Q: What surface does this minibinder cover on its target, a histidine phosphatase family protein from Actinomycetes?

Target: MKLLLIRHGQTPGNVAGRLDTAFPGPGLTELGERQAAALPQALKDESLEGLYVSTLQRTQRTAGELARNTGLDPEMLDGVHEIEAGALETNTDHESHLRYMGTVFAWSGGDLDLRMPGAYTGHDFFARFDASVEKVLANGHSTAAIVSHGAAIRCWAARRAVDIDTNFAERHPLPNTGIVALEGDLKTGWRVLHWDQMPVGGQALADRTAEDPTGEAH

Starting binder: VSASALRRLLRLYRSNDPEAFAEVDRLIREAREEGDENMAEWLEGVMERLIERGNARFRFRRR

Modelled complex:
Amino acid sequence: MKLLLIRHGQTPGNVAGRLDTAFPGPGLTELGERQAAALPQALKDESLEGLYVSTLQRTQRTAGELARNTGLDPEMLDGVHEIEAGALETNTDHESHLRYMGTVFAWSGGDLDLRMPGAYTGHDFFARFDASVEKVLANGHSTAAIVSHGAAIRCWAARRAVDIDTNFAERHPLPNTGIVALEGDLKTGWRVLHWDQMPVGGQALADRTAEDPTGEAH
Amino acid sequence: VSASALRRLLRLYRSNDPEAFAEVDRLIREAREEGDENMAEWLEGVMERLIERGNARFRFRRR
Repeated sequence: MKLLLIRHGQTPGNVAGRLDTAFPGPGLTELGERQAAALPQALKDESLEGLYVSTLQRTQRTAGELARNTGLDPEMLDGVHEIEAGALETNTDHESHLRYMGTVFAWSGGDLDLRMPGAYTGHDFFARFDASVEKVLANGHSTAAIVSHGAAIRCWAARRAVDIDTNFAERHPLPNTGIVALEGDLKTGWRVLHWDQMPVGGQALADRTAEDPTGEAH
Repeated sequence: VSASALRRLLRLYRSNDPEAFAEVDRLIREAREEGDENMAEWLEGVMERLIERGNARFRFRRR
């Protein structure tokens, strides 16, 4: 199947550089709403058969105009929420950013036993994300979209794709409303069709002044 | 423990550089001297991953 992993639109947490992973999370900024509004036009040539969101409200807000445009009802998945920051939750400092993303990239590189401080391991993350993707696959879609989160998408895609190296996600940003497009399944693996370096609505919707650790290259 | 020291450690860790073990050991001592037990525990986790990779997997270079 073709799977579109869409990072949610910009939030106040992204603008502040805050490690913001708790339920329900913030909504979108004004720029984030404009980013989300660009999704229907950007995906007009995709024949979406399924639309999925996480338990965090920013993904549900991001999916809103796409849902109305396609007529699809977004289905919530329990396993595609952001990687829990644990003891690092709400921190904005560079040391916390490095520990959080360093742990995330260790997981994508195969070091699944490394624990996020005060939270879970890579084993826990891949178990929940894989289970959610299995549910999407079981519905038999040719093309589906999951609106998810920066660290979660990058970690999962880099680990599950068979045609990119383990350093790829770390060196390649995923901006708000950027899409990682994959083709395959969990049995044969996934191939990267593209990995957006900009919001789907274009450069005018990028915020290059915000320090956004889950979206930036490292 | 500074951001620059963590960046260096993470580069060494990612590249499986043999210097990673000495660097993480030094940063654990620094974190404990600062009284930052949360950082020290995380760095100990990083050290455990390096040990499990096996420091004997260093590229042997004959001189």

A: A patch of helices and loops, with leucines L98 and L114 among charged residues such as R99, D111 and E170. The binder meets it with its first and third helices. All structures and binding effects here are computed, not measured.

Q: Give me a call on the first round, binder substitutions E19A and G45S: keep, cut, or indifferent?

A: Cut; predicted binding worsens sharply. E19, in helix 2, has no stable target contact, while G45, in helix 3, grazes target L114. The variant has no reliable pose, so crowding by the added side chain is only a guess.

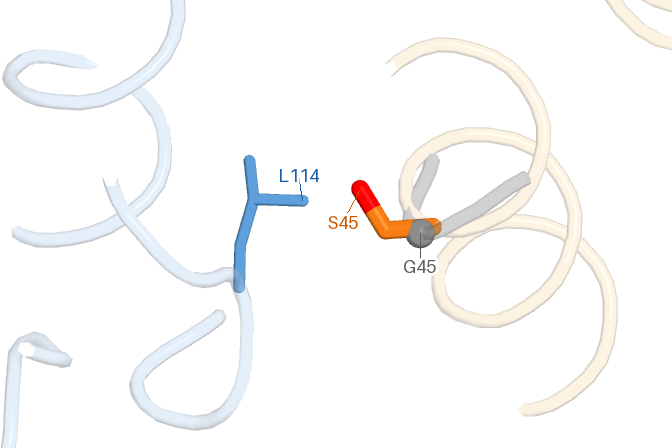
G45S near target L114, with the old residue gray, the new orange and target residues blue. Throughout, dashed lines are the polar contacts of just the one model drawn; the discussion ignores those that don't recur across predictions.

Q: Say whether A5D with R53K raises binding.

A: It doesn't; predicted binding falls steeply. Position 5, in helix 1, stays off the target. Lysine at 53, in helix 3, retains the salt bridge to target D111, and binder R49 adds another, so the contacts don't explain the loss.

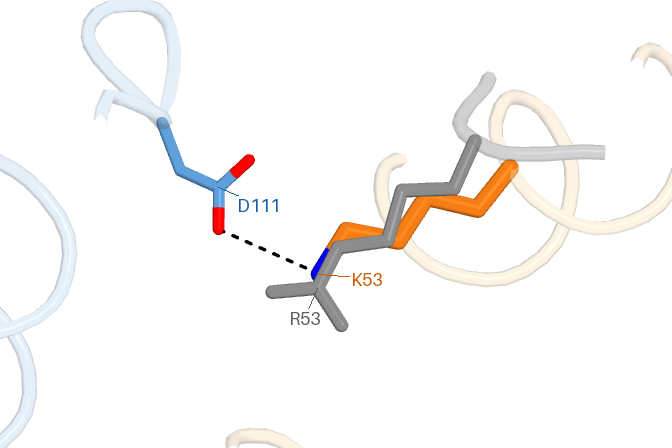
R53K beside target D111.

Q: Is N38V with G45S a gain or a loss?

A: A large predicted loss. N38, in helix 3, hydrogen-bonds to target R99 through both backbone and side chain. Valine's side chain cannot do that, but the pose is uncertain and G45S may contribute.

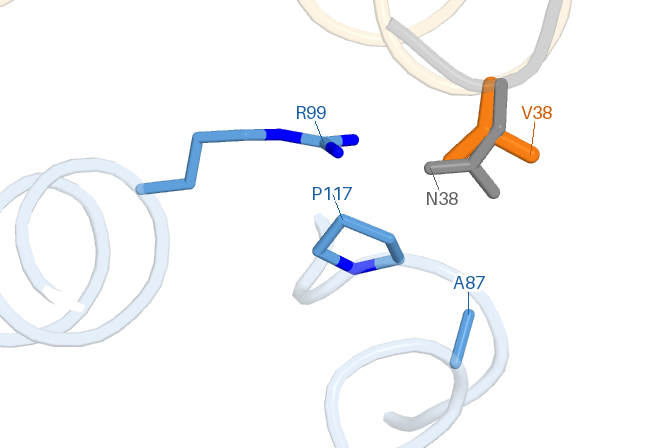
N38V laid onto the earlier pose, with target A87, R99 and P117.

Q: Keep or cut S2T, N38V, G45D and E52R together?

A: Cut; modelled binding is far worse, with no dependable pose. Originally, loop residue S2 brushes target E95, and E52 in helix 3 has no steady partner. Losing the amide beside target R99, or adding charge near target L114, could hurt.

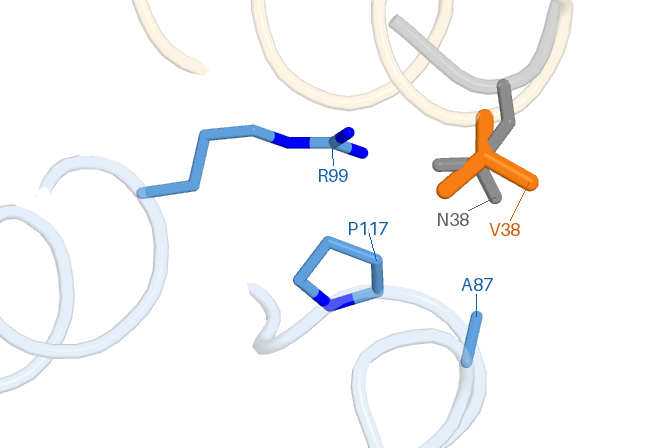
N38V with target A87, R99 and P117.

Q: Does R29A with G45S raise binding?

A: No; the prediction is much worse, and the pose unresolved. R29, in helix 2, has no lasting target contact, which casts suspicion on the recurring serine without isolating it.

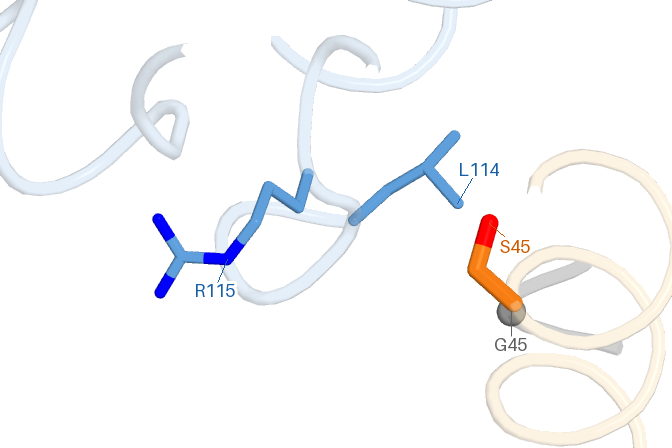
G45S with target L114 and R115.

Q: Gain or loss for V46D with E52D?

A: A heavy computed loss. V46, in helix 3, rests against target L114, whereas E52 has no regular partner. No clear pose emerges, but pressing a carboxylate against leucine would plausibly cost it its surrounding water.

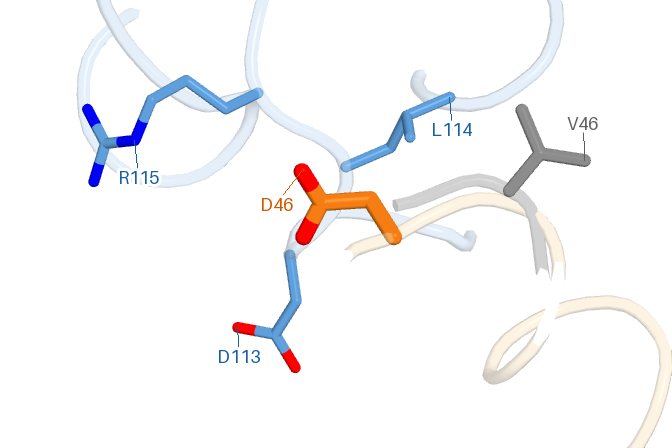
V46D laid onto the earlier pose, with target D113, L114 and R115.

Q: Your call on Y13N, R14K, N38S and R53P?

A: Cut; expected binding drops sharply, with no trustworthy pose. In helix 1, Y13 touches target A106 and hydrogen-bonds to target D111, while R14 salt-bridges target E170. This round alters both, plus the partners of target R99 and D111 in helix 3, which proline may also distort.

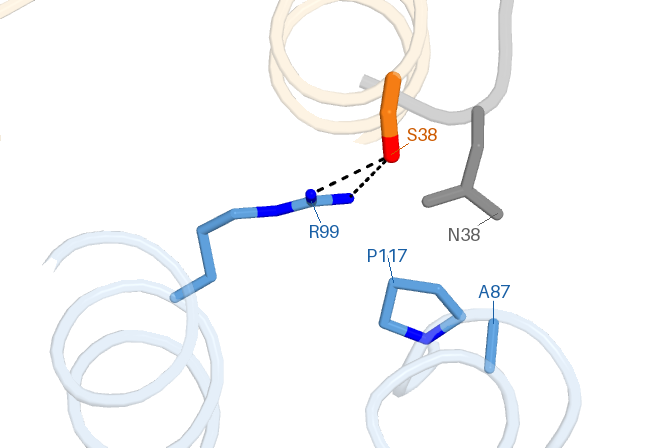
N38S with target A87, R99 and P117.

Q: Say whether V1W with A3K raises binding.

A: It doesn't; predicted binding is far lower. Terminal V1 skims target E95, and A3 in helix 1 lies against it. Lysine might seem to suit a glutamate, but the variant cannot be placed reliably; perhaps the larger side chains don't fit.

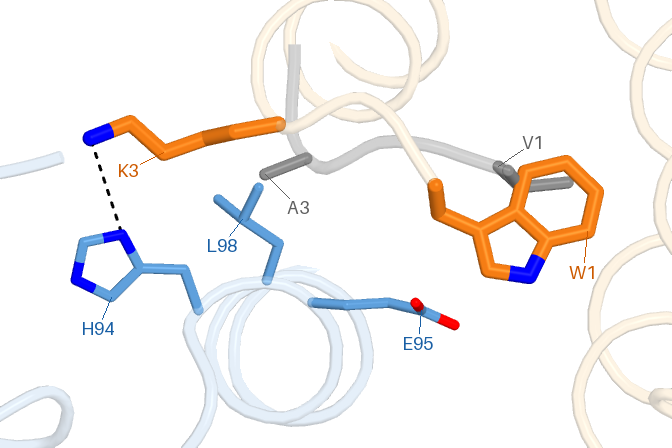
A3K and V1W with target H94, E95 and L98.

Q: Is R14N with V46F a gain or a loss?

A: A large modelled loss, leaving the pose uncertain. R14 lies against target N167 and E170, and asparagine lacks its reach and charge. Phenylalanine keeps position 46 nonpolar but may be too bulky beside target L114.

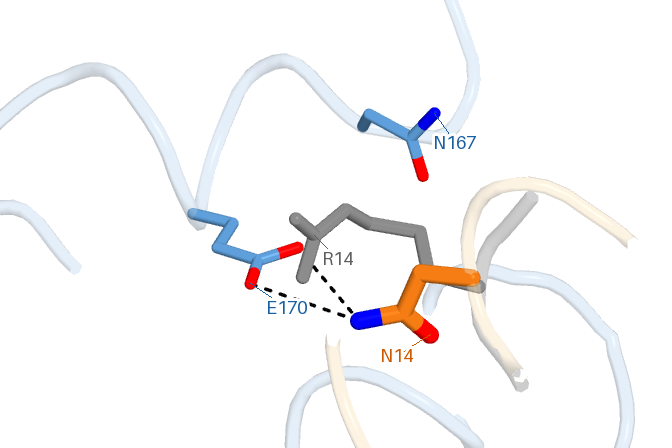
R14N with target N167 and E170.

Q: Keep or cut A3K, L10F, M39V and R49K?

A: Cut; predicted binding worsens greatly. L10, in helix 1, fits against target L98 and G102. In helix 3, M39 meets target R99, and R49 meets target D113 and L114. Reshaping so much may spoil the fit, though no firm pose shows how.

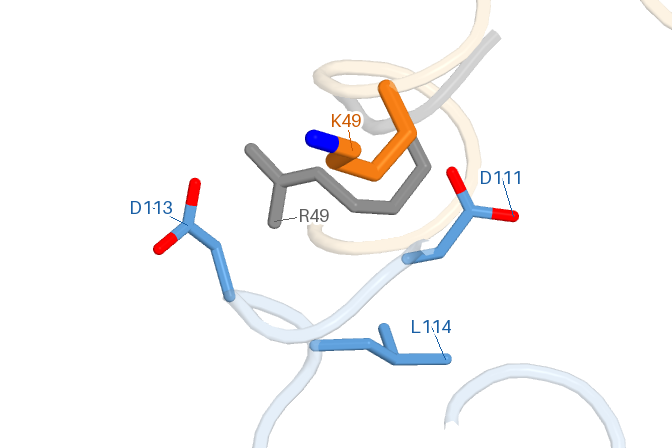
R49K with target D111, D113 and L114.

Q: Still working from the starting design, does Y13F with R49V raise binding?

A: It does, in the prediction, making this the best design so far. F13 stays against target A106 but gives up the hydrogen bond to target D111. V49 touches target D111 and L114, instead of D113 and L114. Nonpolar packing may suit this area, though neither substitution is tested alone. Both carry forward.

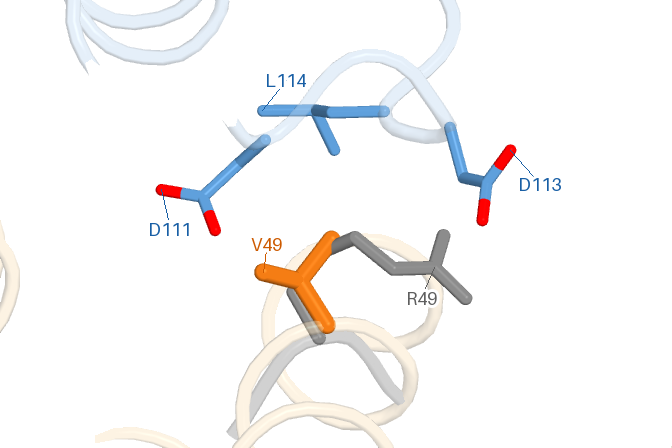
R49V with target D111, D113 and L114.

Q: Gain or loss for adding S2T, R8Y, V49A and N55K?

A: A predicted gain, so all four join the best design so far. T2 brushes target E95 as serine does. Positions 8 and 55, in helices 1 and 3, make no steady contact before or after. A49 keeps target D111 but loses L114. These contacts leave the improvement unexplained.

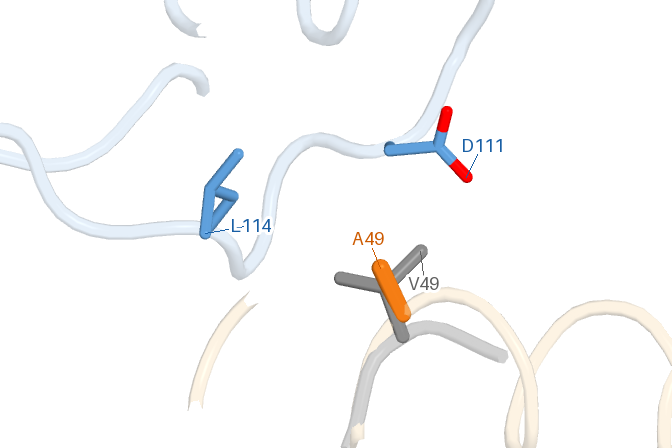
V49A with target D111 and L114.

Q: Your call on L6E, G45L, A49G and R53K?

A: Cut; computed binding is far worse, with no settled pose. L6, in helix 1, nestles against target E95 and L98, where glutamate could face repulsion and poor packing. Glycine at 49 also removes the methyl beside target D111 and may loosen helix 3.

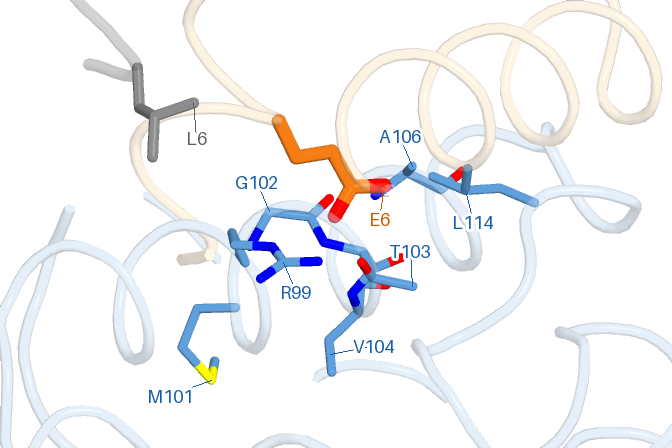
L6E laid onto the earlier pose, with target residues including R99, G102 and T103.

Q: Say whether G45S with R53K raises binding.

A: It doesn't; predicted binding falls sharply. S45 gains a hydrogen bond to the backbone of target R115, and K53 maintains the salt bridge to target D111, but binder A49 loses its contact there. A small shift in packing may outweigh the new bond.

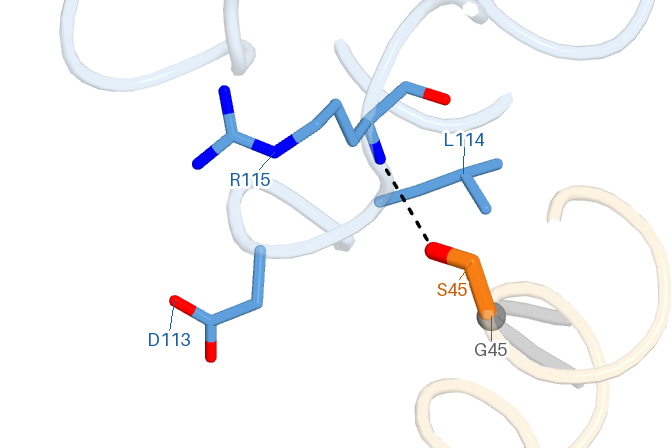
G45S with target D113, L114 and R115.

Q: Is S4E with G45S a gain or a loss?

A: A predicted loss, though milder. Position 4, in helix 1, has no stable target contact either way. S45 again hydrogen-bonds to the backbone of target R115, so the contacts offer no clear cause, and an extra bond is no guarantee of improvement.

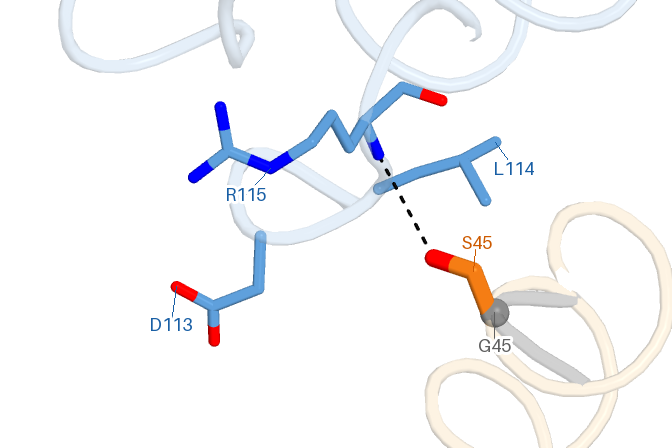
G45S beside target D113, L114 and R115.

Q: Keep or cut L6E with R14N?

A: Cut; modelled binding is far worse. The binder adopts a different pose, with E6 against target F23 and N14 hydrogen-bonded to the backbone of target M76. Losing both the packing on target L98 and the salt bridge to target E170 plausibly undermines the original placement.

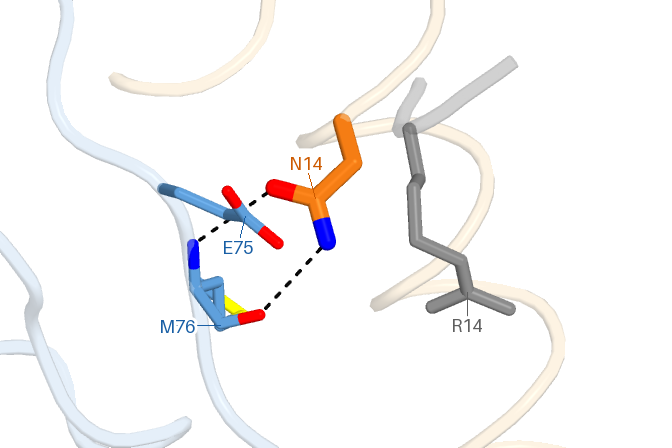
R14N near target E75 and M76, with the old binder laid onto the new pose.

Q: Which design is best overall?

A: The one carrying S2T, R8Y, Y13F, R49A and N55K relative to the start. Its predicted binding is far better, and its interface is modelled with confidence.

Final binder: VTASALRYLLRLFRSNDPEAFAEVDRLIREAREEGDENMAEWLEGVMEALIERGKARFRFRRR

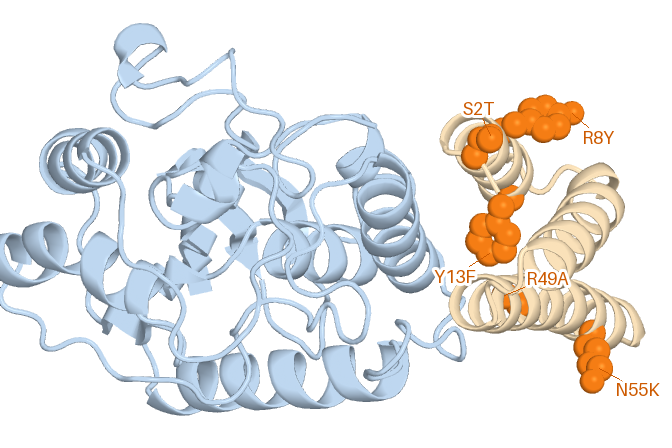
The final complex, with the target pale blue, the binder pale orange and changed side chains as orange spheres.

Q: What does this target want from a binder?

A: The predictions favor nonpolar packing supported by specific polar contacts. Helix 1 places L6, R7 and L10 against target L98, and F13 against target A106. Helix 3 sets V46 against target L114 and gathers N38, M39 and W42 around target R99, with the asparagine hydrogen-bonding to it and the tryptophan to target T103. Binder arginines 14 and 53 pair with target E170 and D111, respectively.

They also favor small residues on the binder: alanine at 3 and 49, and glycine at 45. They argue against acids at 6 or 46, replacing N38, and shortening either salt-bridging arginine. Because every round combines substitutions, these preferences are inferences. The most repeated warning concerns binder G45: every variant replacing it is predicted to bind worse, even when it gains a hydrogen bond.